Designing a minibinder against an XRE-family regulator

The target was a DNA-binding transcriptional regulator from Bifidobacterium longum with an XRE-family helix-turn-helix domain. Its site was a surface of strands and loops, with a hydrophobic middle bordered by charged side chains.

The target sequence was: MEDGNVKATLDMLAGLGLDVRVMRETPFLAVVENPAIPSRRVAVAVPDGDGPARAAMFETDPRTGRNRPHGDSAAVPRDDPWPTVAGMCRTWLAGLGALGDAAGLTRAELARRTGVAATRISEYARPRPGRADPANMTLRTARALARALGVTIDALYDTMAMRIPENGPTARQAGTSDPARRA

The starting design was a 64-residue helical minibinder: MDEQREWNVIFAYVDLMYLKERLKEDPNDELVKEAIELAKKLIESGGDDESFDKFMEVYDKINE

In silico complex, binder last:
């Protein structure tokens, strides 16, 4: 059952556009990527026994295949993996910030190369409702950002517009079997 | 177990996944086969330095 919640988490992340690779051997391992940021990965390992699952953000050098950790690994509650796993994916694999970091560009450098105001780049990196919606970006701005970052406009948009929700596949149903509702 | 050994094991699992994918694409790749066996031994050792060094020597040749 606990591994079913991990699978549900991974399925939801895949449905949001992330690439999920799974090795179904012992231990169960999944690696989550954004195709637009191929150097960045999140690993999720689930041992067969009762031990905790682990998740980790890391980089893989595409030329050498060598891996480098980003921050510490984290224990993952197998019955509620979403906050940890999705949190890592949100931080590491989504948003204009992740694209800029992967390209080795600060927000100031990105602003200089594109002519886009640094404040607007910051707004796109952390969009708020009613502000800096990537869907409202002009084609000229999208083209400039994509060229500076070395990605296609589609990859730029998909990464900037990706919304990894705070709540994942819920362990609790909507609706209720209310014990007080007895006939 | 220290932090470095934990990472050696995590990355051995990650590398094993991709090595198995490469082997499916080229089942006669003897260097990939050797790397797979060394990755398994690295995992079994709990990430010890000797097993890590042996694995990485072969793994680096694969990716030149």
């Amino acid at each position: 059952m606990e591994d079913g919640n991990v699978k549900a988490t991974l399925d939801m992340l895949a449905g949001l556009g992330l690439d999920v690779r799974v090795m179904r051997e012992t231990p169960f391992l999944a690696v989550v990527e954004n195709p637009a940021i191929p150097s960045r990965r999140v690993a999720v390992a689930v041992p067969d026994g009762d031990g905790p699952a682990r998740a980790a953000m890391f980089e893989t050098d595409p030329r050498t295949g060598r891996n480098r950790p980003h921050g510490d690994s984290a224990a993952v509650p197998r019955d509620d993996p979403w906050p940890t796993v999705a949190g890592m994916c949100r931080t590491w694999l989504a948003g204009l910030g992740a694209l800029g970091d992967a390209a080795g560009l600060t927000r100031a450098e990105l602003a200089r190369r594109t002519g886009v105001a640094a404040t607007r780049i910051s707004e796109y990196a952390r969009p708020r409702p009613g502000r800096a919606d990537p869907a409202n970006m002009t084609l000229r701005t999208a083209r400039a950002l994509a060229r500076a970052l070395g990605v296609t406009i589609d990859a730029l948009y998909d990464t900037m517009a990706m919304r990894i929700p705070e709540n994942g596949p819920t362990a609790r149903q909507a609706g209720t079997s209310d014990p007080a509702r007895r006939a | 177990m220290d932090e470095q050994r934990e990472w050696n094991v995590i990355f051995a699992y990650v590398d094993l996944m991709y090595l198995k994918e490469r082997l499916k694409e080229d089942p006669n790749d003897e260097l990939v086969k050797e790397a797979i066996e060394l990755a398994k031994k690295l995992i079994e050792s709990g990430g010890d330095d000797e097993s890590f060094d042996k694995f990485m020597e072969v793994y680096d040749k694969i990716n030149e």

All structures and changes in binding came from computation, not from measurement. The binder's first helix laid Trp7, Phe11, Tyr13, Val14 and Met17 across a patch that included target Met23, Leu29, Val31, Phe58 and Pro69. Around this patch, binder Glu6, Lys20 and Glu21 formed salt bridges with target Arg54, Glu25 and Arg21, respectively. The third helix met target Thr64, Gly65 and Arg66. Each round began from the working design, the best sequence found up to that point, and was compared with it.

Round 1 changed Phe11 to Ile, Tyr13 to Ile and Asn63 to Arg, and predicted binding was much weaker. Phe11 had rested against target Phe58 and Pro69, Tyr13 against target Met23, Pro27 and Leu29, and Asn63 had hydrogen-bonded to the backbone of target Thr64. The variant could not be placed reliably. Smaller side chains may have left the patch poorly covered, but no single substitution could be blamed.

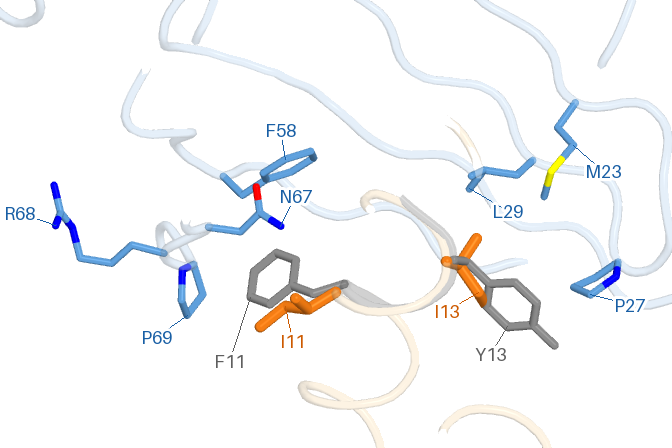
Binder Phe11 to Ile and Tyr13 to Ile are overlaid on the earlier pose, with old side chains gray, new ones orange and target residues, including Leu29 and Phe58, blue. The close-ups each come from a single predicted structure, whose polar contacts are dashed; a bond that most other predictions lack is treated as absent in the text.

In round 2, Val14 to His sent computed binding sharply down. Valine had sat against target Val31 and Phe58, and with histidine no dependable binding mode emerged. A larger, polar ring probably suited this hydrophobic spot poorly.

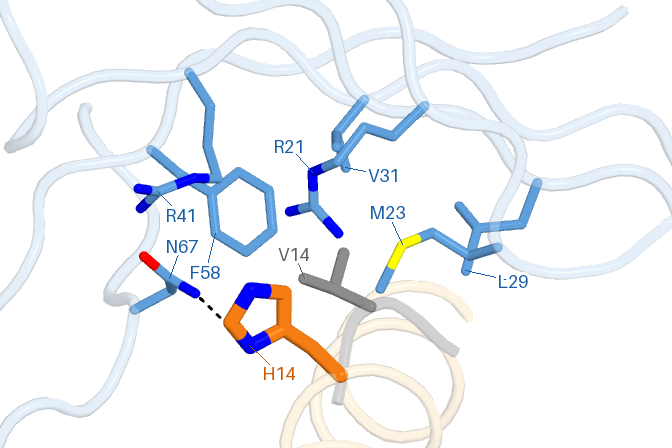
Binder Val14 to His is shown among target Leu29, Val31 and Phe58.

Round 3 combined Trp7 to Tyr, Phe11 to Asp and Tyr13 to Met. The variant was far inferior by the score, and its position on the target was uncertain. Trp7 had covered target Ala56, Pro69 and Ser73. Putting a carboxylate where Phe11 had met target Phe58 was a plausible cause, although the effects were not separated.

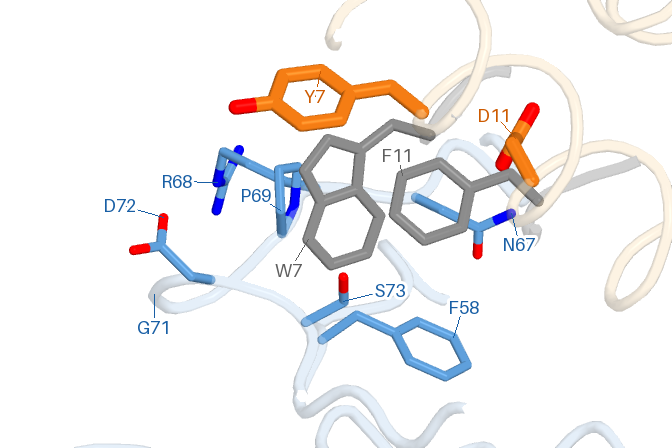
Binder Trp7 to Tyr and Phe11 to Asp are overlaid on the earlier pose beside target Phe58, Pro69 and Ser73.

Round 4 changed only Phe11 to Val, and predicted affinity was much lower. The phenyl ring had contacted target Phe58, Asn67, Arg68 and Pro69, whereas valine lay against target Leu29 in a different binding arrangement. Hydrophobicity alone was apparently insufficient without the ring's reach and flat face.

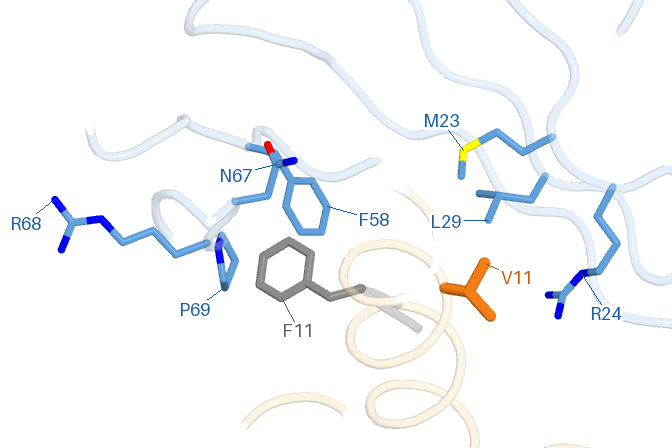
Binder Phe11 to Val is shown with target Leu29, Phe58 and Pro69.

With Ile10 to Asp, the round 5 variant was expected to be a much weaker binder. Ile10, in the first helix, had made no consistent target contact, and the variant had no trustworthy placement, so contacts did not explain the result. One possibility was the cost of stripping water from a charge beside the hydrophobic face.

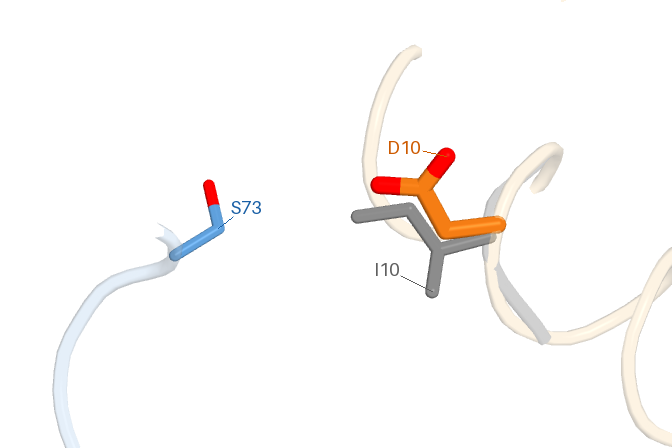
Binder Ile10 to Asp is overlaid on the earlier pose near target Ser73.

Round 6 changed Tyr59 to Leu in the third helix, and computed binding went down steeply. Tyrosine had lain against target Gly65 and hydrogen-bonded to its backbone, while leucine only grazed target Thr64. The binder shifted, gaining a salt bridge from its Glu3 to target Arg54, but its Trp7 and Tyr13 left target Pro69 and Pro27. A flat ring over the glycine may have helped seat the whole binder.

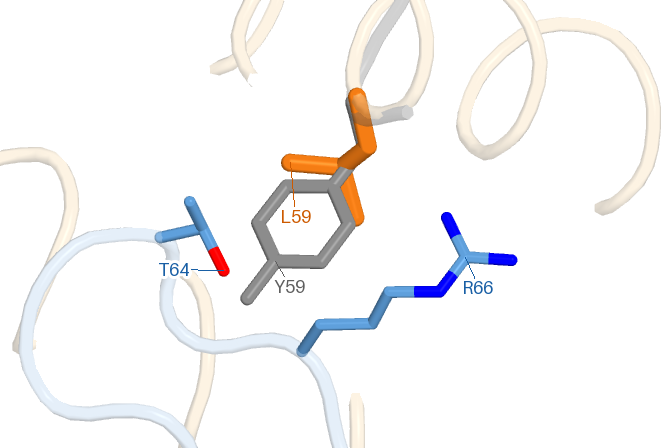
Binder Tyr59 to Leu is shown near target Thor64 and Arg66, with the old binder superposed on the new pose.

The substitution in round 7 was Trp7 to Gln, for which predicted binding was far weaker. The binder adopted another arrangement, with glutamine against target Met23 and Leu29 and hydrogen-bonded to the Met23 backbone. Losing the ring beside target Pro69 had probably removed an anchor for this end of the helix.

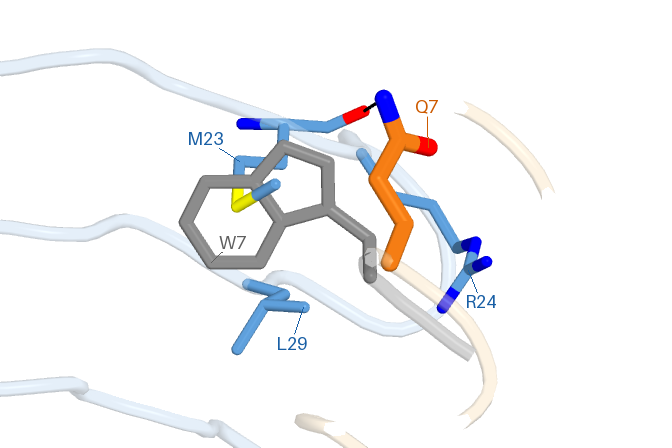
Binder Trp7 to Gln is shown near target Met23 and Leu29, with the old binder superposed on the new pose.

Round 8 brought together Trp7 to Tyr, Phe11 to Asp and, in the second helix, Glu44 to Lys. Predicted affinity was far lower. In a rearranged complex, Tyr7 met target Arg21, Met23 and Val31, Asp11 formed a salt bridge with target Arg24, and Lys44 brushed target Arg66. These contacts apparently did not make up for the original aromatic packing around target Pro69.

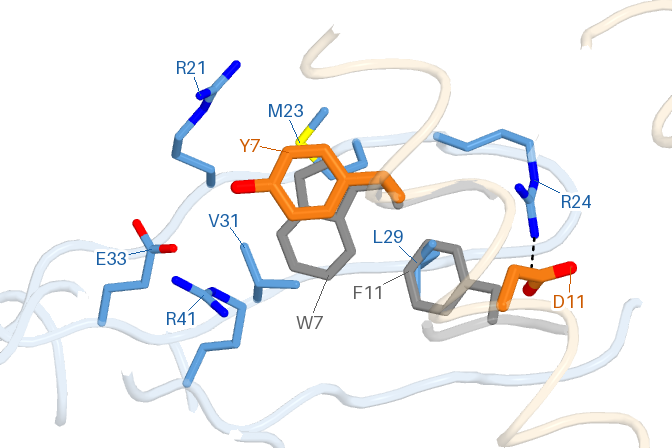
Binder Trp7 to Tyr and Phe11 to Asp are shown in the new pose with target Arg21, Met23 and Arg24.

Round 9 changed Asp15 to Thr, Lys20 to Phe and Glu21 to Tyr, giving a variant markedly inferior by the score. Asp15 had hydrogen-bonded to target Asn67, and the other two had paired with target Glu25 and Arg21. No convincing complex was found. Neutral replacements could not form those salt bridges, though each substitution's share of the loss was unknown.

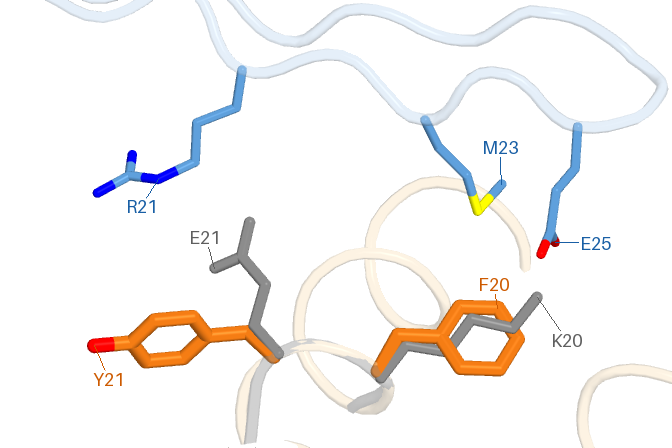
Binder Lys20 to Phe and Glu21 to Tyr are overlaid on the earlier pose beside target Arg21, Met23 and Glu25.

After Phe11 to Met, Val14 to Asp and Asp60 to Asn in round 10, computed binding went far down. The binder's placement was unresolved. Together the substitutions removed a ring, put a charge where valine had met target Val31 and Phe58, and neutralized the salt-bridge partner of target Arg66. Any of these could have contributed.

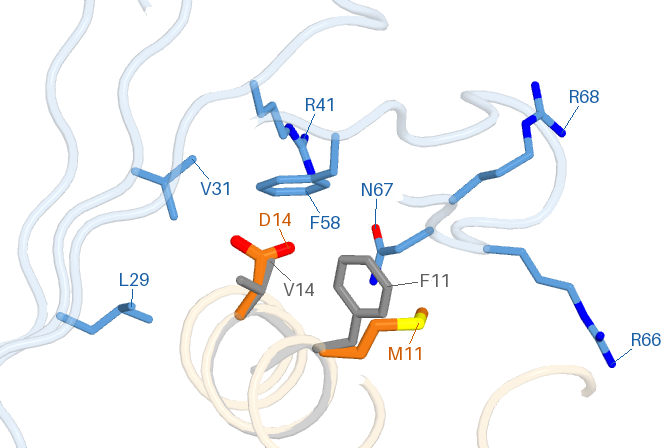
Binder Phe11 to Met and Val14 to Asp are overlaid on the earlier pose near target Val31 and Phe58.

Round 11 tried Phe11 to Met, Val14 to Ile and Glu21 to Asp, and predicted binding was much weaker. No reliable new contacts could be assigned. Each substitution kept its position hydrophobic or acidic, which suggested that side-chain length and shape mattered as well as chemical class.

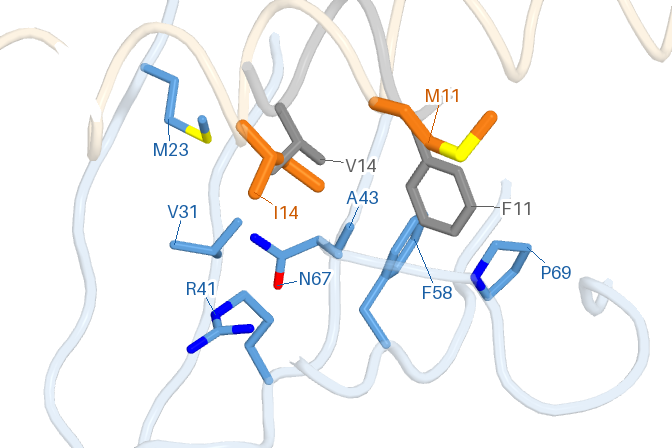
Binder Phe11 to Met and Val14 to Ile are shown with target Val31, Phe58 and Pro69.

The round 12 variant, with Trp7 to Asp, Val14 to Ile and Asn63 to Phe, was expected to be a far weaker binder. In a shifted complex, Asp7 formed a salt bridge with target Arg54, Ile14 met target Ala43 and Phe58, and Phe63 lay along target Thor64 to Arg66 without asparagine's hydrogen bond. Reasonable as these contacts looked, they may not have repaid the loss of tryptophan's packing.

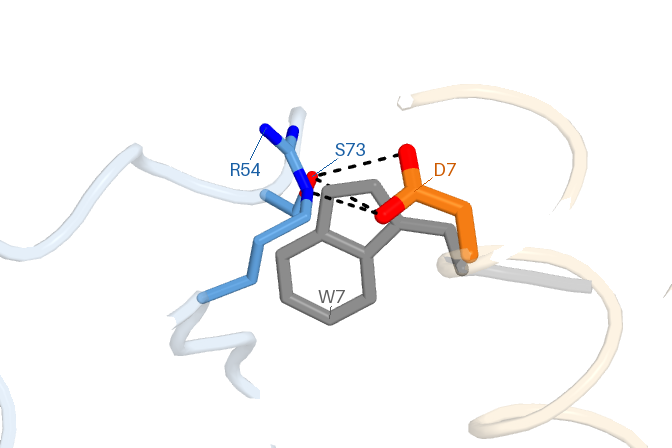
Binder Trp7 to Asp is shown near target Arg54 and Ser73, with the old binder superposed on the new pose.

Round 13 changed Glu6 to Arg, and predicted affinity was much lower. Glutamate had paired with target Arg54, and the variant could not be positioned with any certainty. Replacing that attraction with repulsion between arginines was the likely cause.

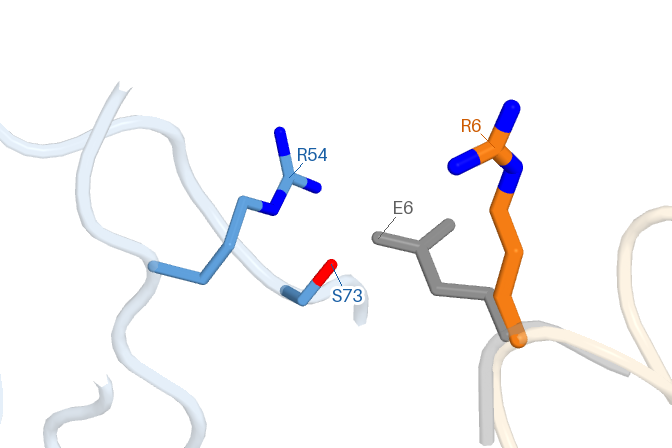
Binder Glu6 to Arg is overlaid on the earlier pose beside target Arg54 and Ser73.

In round 14, Glu21 to Gln was far inferior by the score. Glutamine kept roughly the same shape but lacked the charge that had paired with target Arg21. The binder may have benefited from negative charge in this neighborhood, but without a dependable model the loss could not be pinned on the salt bridge itself.

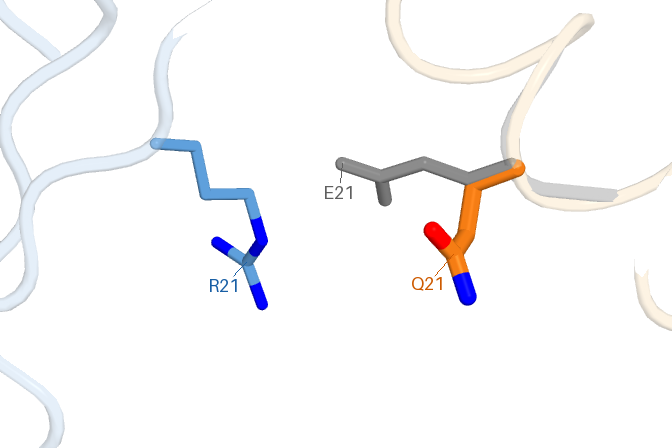
Binder Glu21 to Gln is overlaid on the earlier pose beside target Arg21.

Round 15 combined Trp7 to His, Tyr18 to Asn and Tyr59 to Phe. Predicted binding was stronger, and all three entered the working design. His7 kept a ring against target Pro69, contacted target Asp72 and hydrogen-bonded to the backbone of target Gly71. Phe59 gave up tyrosine's hydrogen bond but covered target Gly65 and Arg66, suggesting, alongside round 6, that the ring mattered more than the hydroxyl.

Tyr18 had leaned on target Arg21 and Arg41 and hydrogen-bonded to target Glu33, whereas Asn18 only skimmed Arg21. Binder Val14 gained contact with target Leu29. Binder Glu21 lost its salt bridge to target Arg21, so that pairing was evidently dispensable here. The gain could not be assigned to any one substitution.

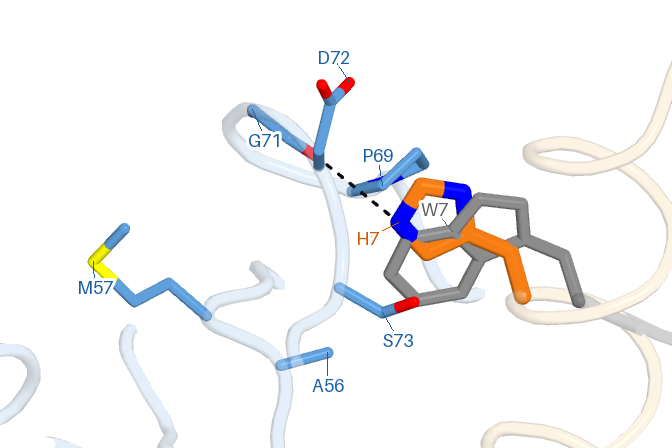
Binder Trp7 to His is shown with target Pro69, Gly71 and Asp72.

Round 16 changed Tyr13 to Met, and computed binding went up, so this substitution was also carried forward. Methionine touched target Pro27, Leu29 and Ala45, just as tyrosine had in the working design, so the contacts alone did not explain the gain. A flexible, nonpolar chain may have fitted that surface more closely. The same substitution had appeared in round 3, where its companions could have masked a benefit.

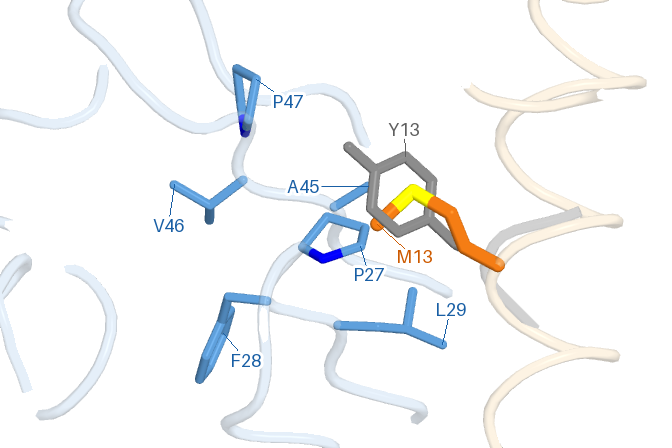
Binder Tyr13 to Met is shown with target Pro27, Leu29 and Ala45.

Round 17 introduced Glu3 to His, Met17 to Ser and Glu21 to Arg, and predicted affinity was far lower. His3 replaced a like-charge approach to target Asp72 with a hydrogen bond. However, Met17 had spanned target Arg21, Met23, Leu29 and Val31, of which serine reached only Met23, and the binder's new Arg21 sat near the target's own Arg21. Lost packing and added repulsion probably outweighed any benefit at position 3.

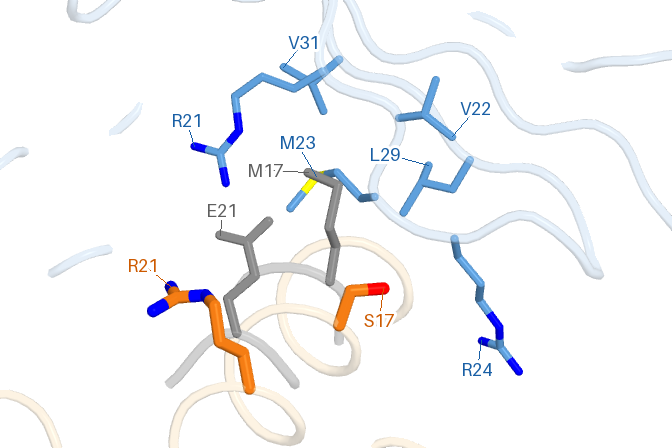
Binder Met17 to Ser and Glu21 to Arg are shown with target Arg21, Met23, Leu29 and Val31.

In round 18, His7 to Arg, Glu21 to Asn and Asn63 to Arg made predicted binding much weaker. His7 had fitted against target Pro69 and Asp72, and Asn63 against target Thor64, but the variant had no credible placement. All three substitutions made the binder more positive, which may have been unfavorable at this arginine-rich site.

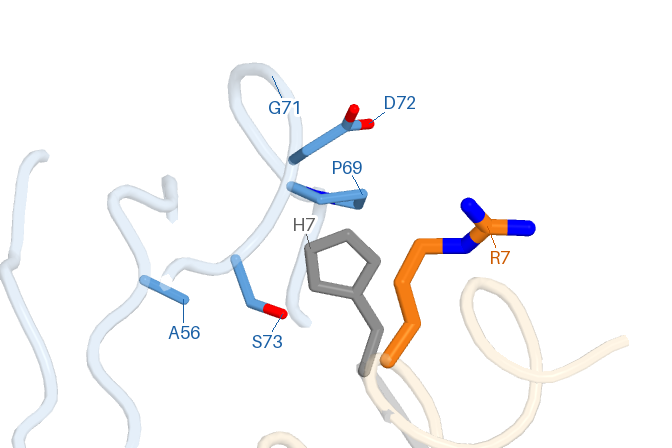
Binder His7 to Arg is overlaid on the earlier pose near target Pro69, Gly71 and Asp72.

The best design overall came from round 16 and carried Trp7 to His, Tyr13 to Met, Tyr18 to Asn and Tyr59 to Phe. Its sequence was: MDEQREHNVIFAMVDLMNLKERLKEDPNDELVKEAIELAKKLIESGGDDESFDKFMEVFDKINE

It was far superior to the starting design by the score, and its interface was modelled with confidence. In that model, binder Asn18 hydrogen-bonded to target Arg21, while binder Ile10 and Leu16 rested on target Ala56 and Met23, respectively.

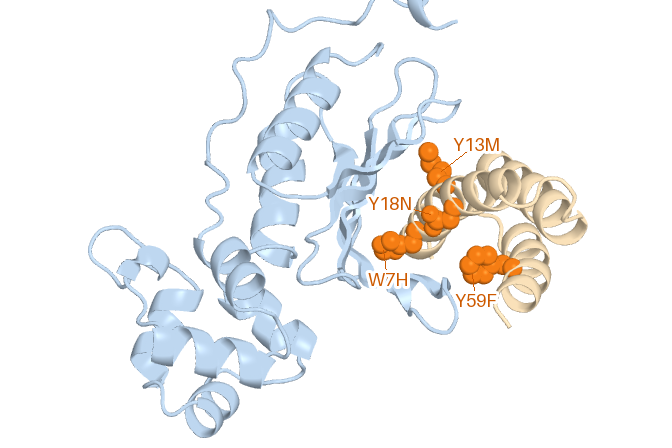
The final complex is shown with the target pale blue, the binder pale orange and the side chains that differ from the start as orange spheres.

For this target, the predictions favored a hydrophobic stripe along the binder's first helix: Phe11 against target Phe58 and Pro69, a compact Val14, a nonpolar Ile10, and methionines at 13 and 17 around target Leu29. They also favored rings at binder positions 7 and 59, against target Pro69 and Gly65, with histidine and phenylalanine in the best combination. At the rim, the favored design kept Glu6 and Asp60 opposite target Arg54 and Arg66, Asp15 beside target Asn67, Lys20 opposite target Glu25, and glutamate at 21, although only positions 6 and 21 among these were tested alone. The predictions disfavored giving up the rings at 7, 11 or 59, placing polar or charged groups in the hydrophobic stripe, and pointing positive charge at the target's arginines.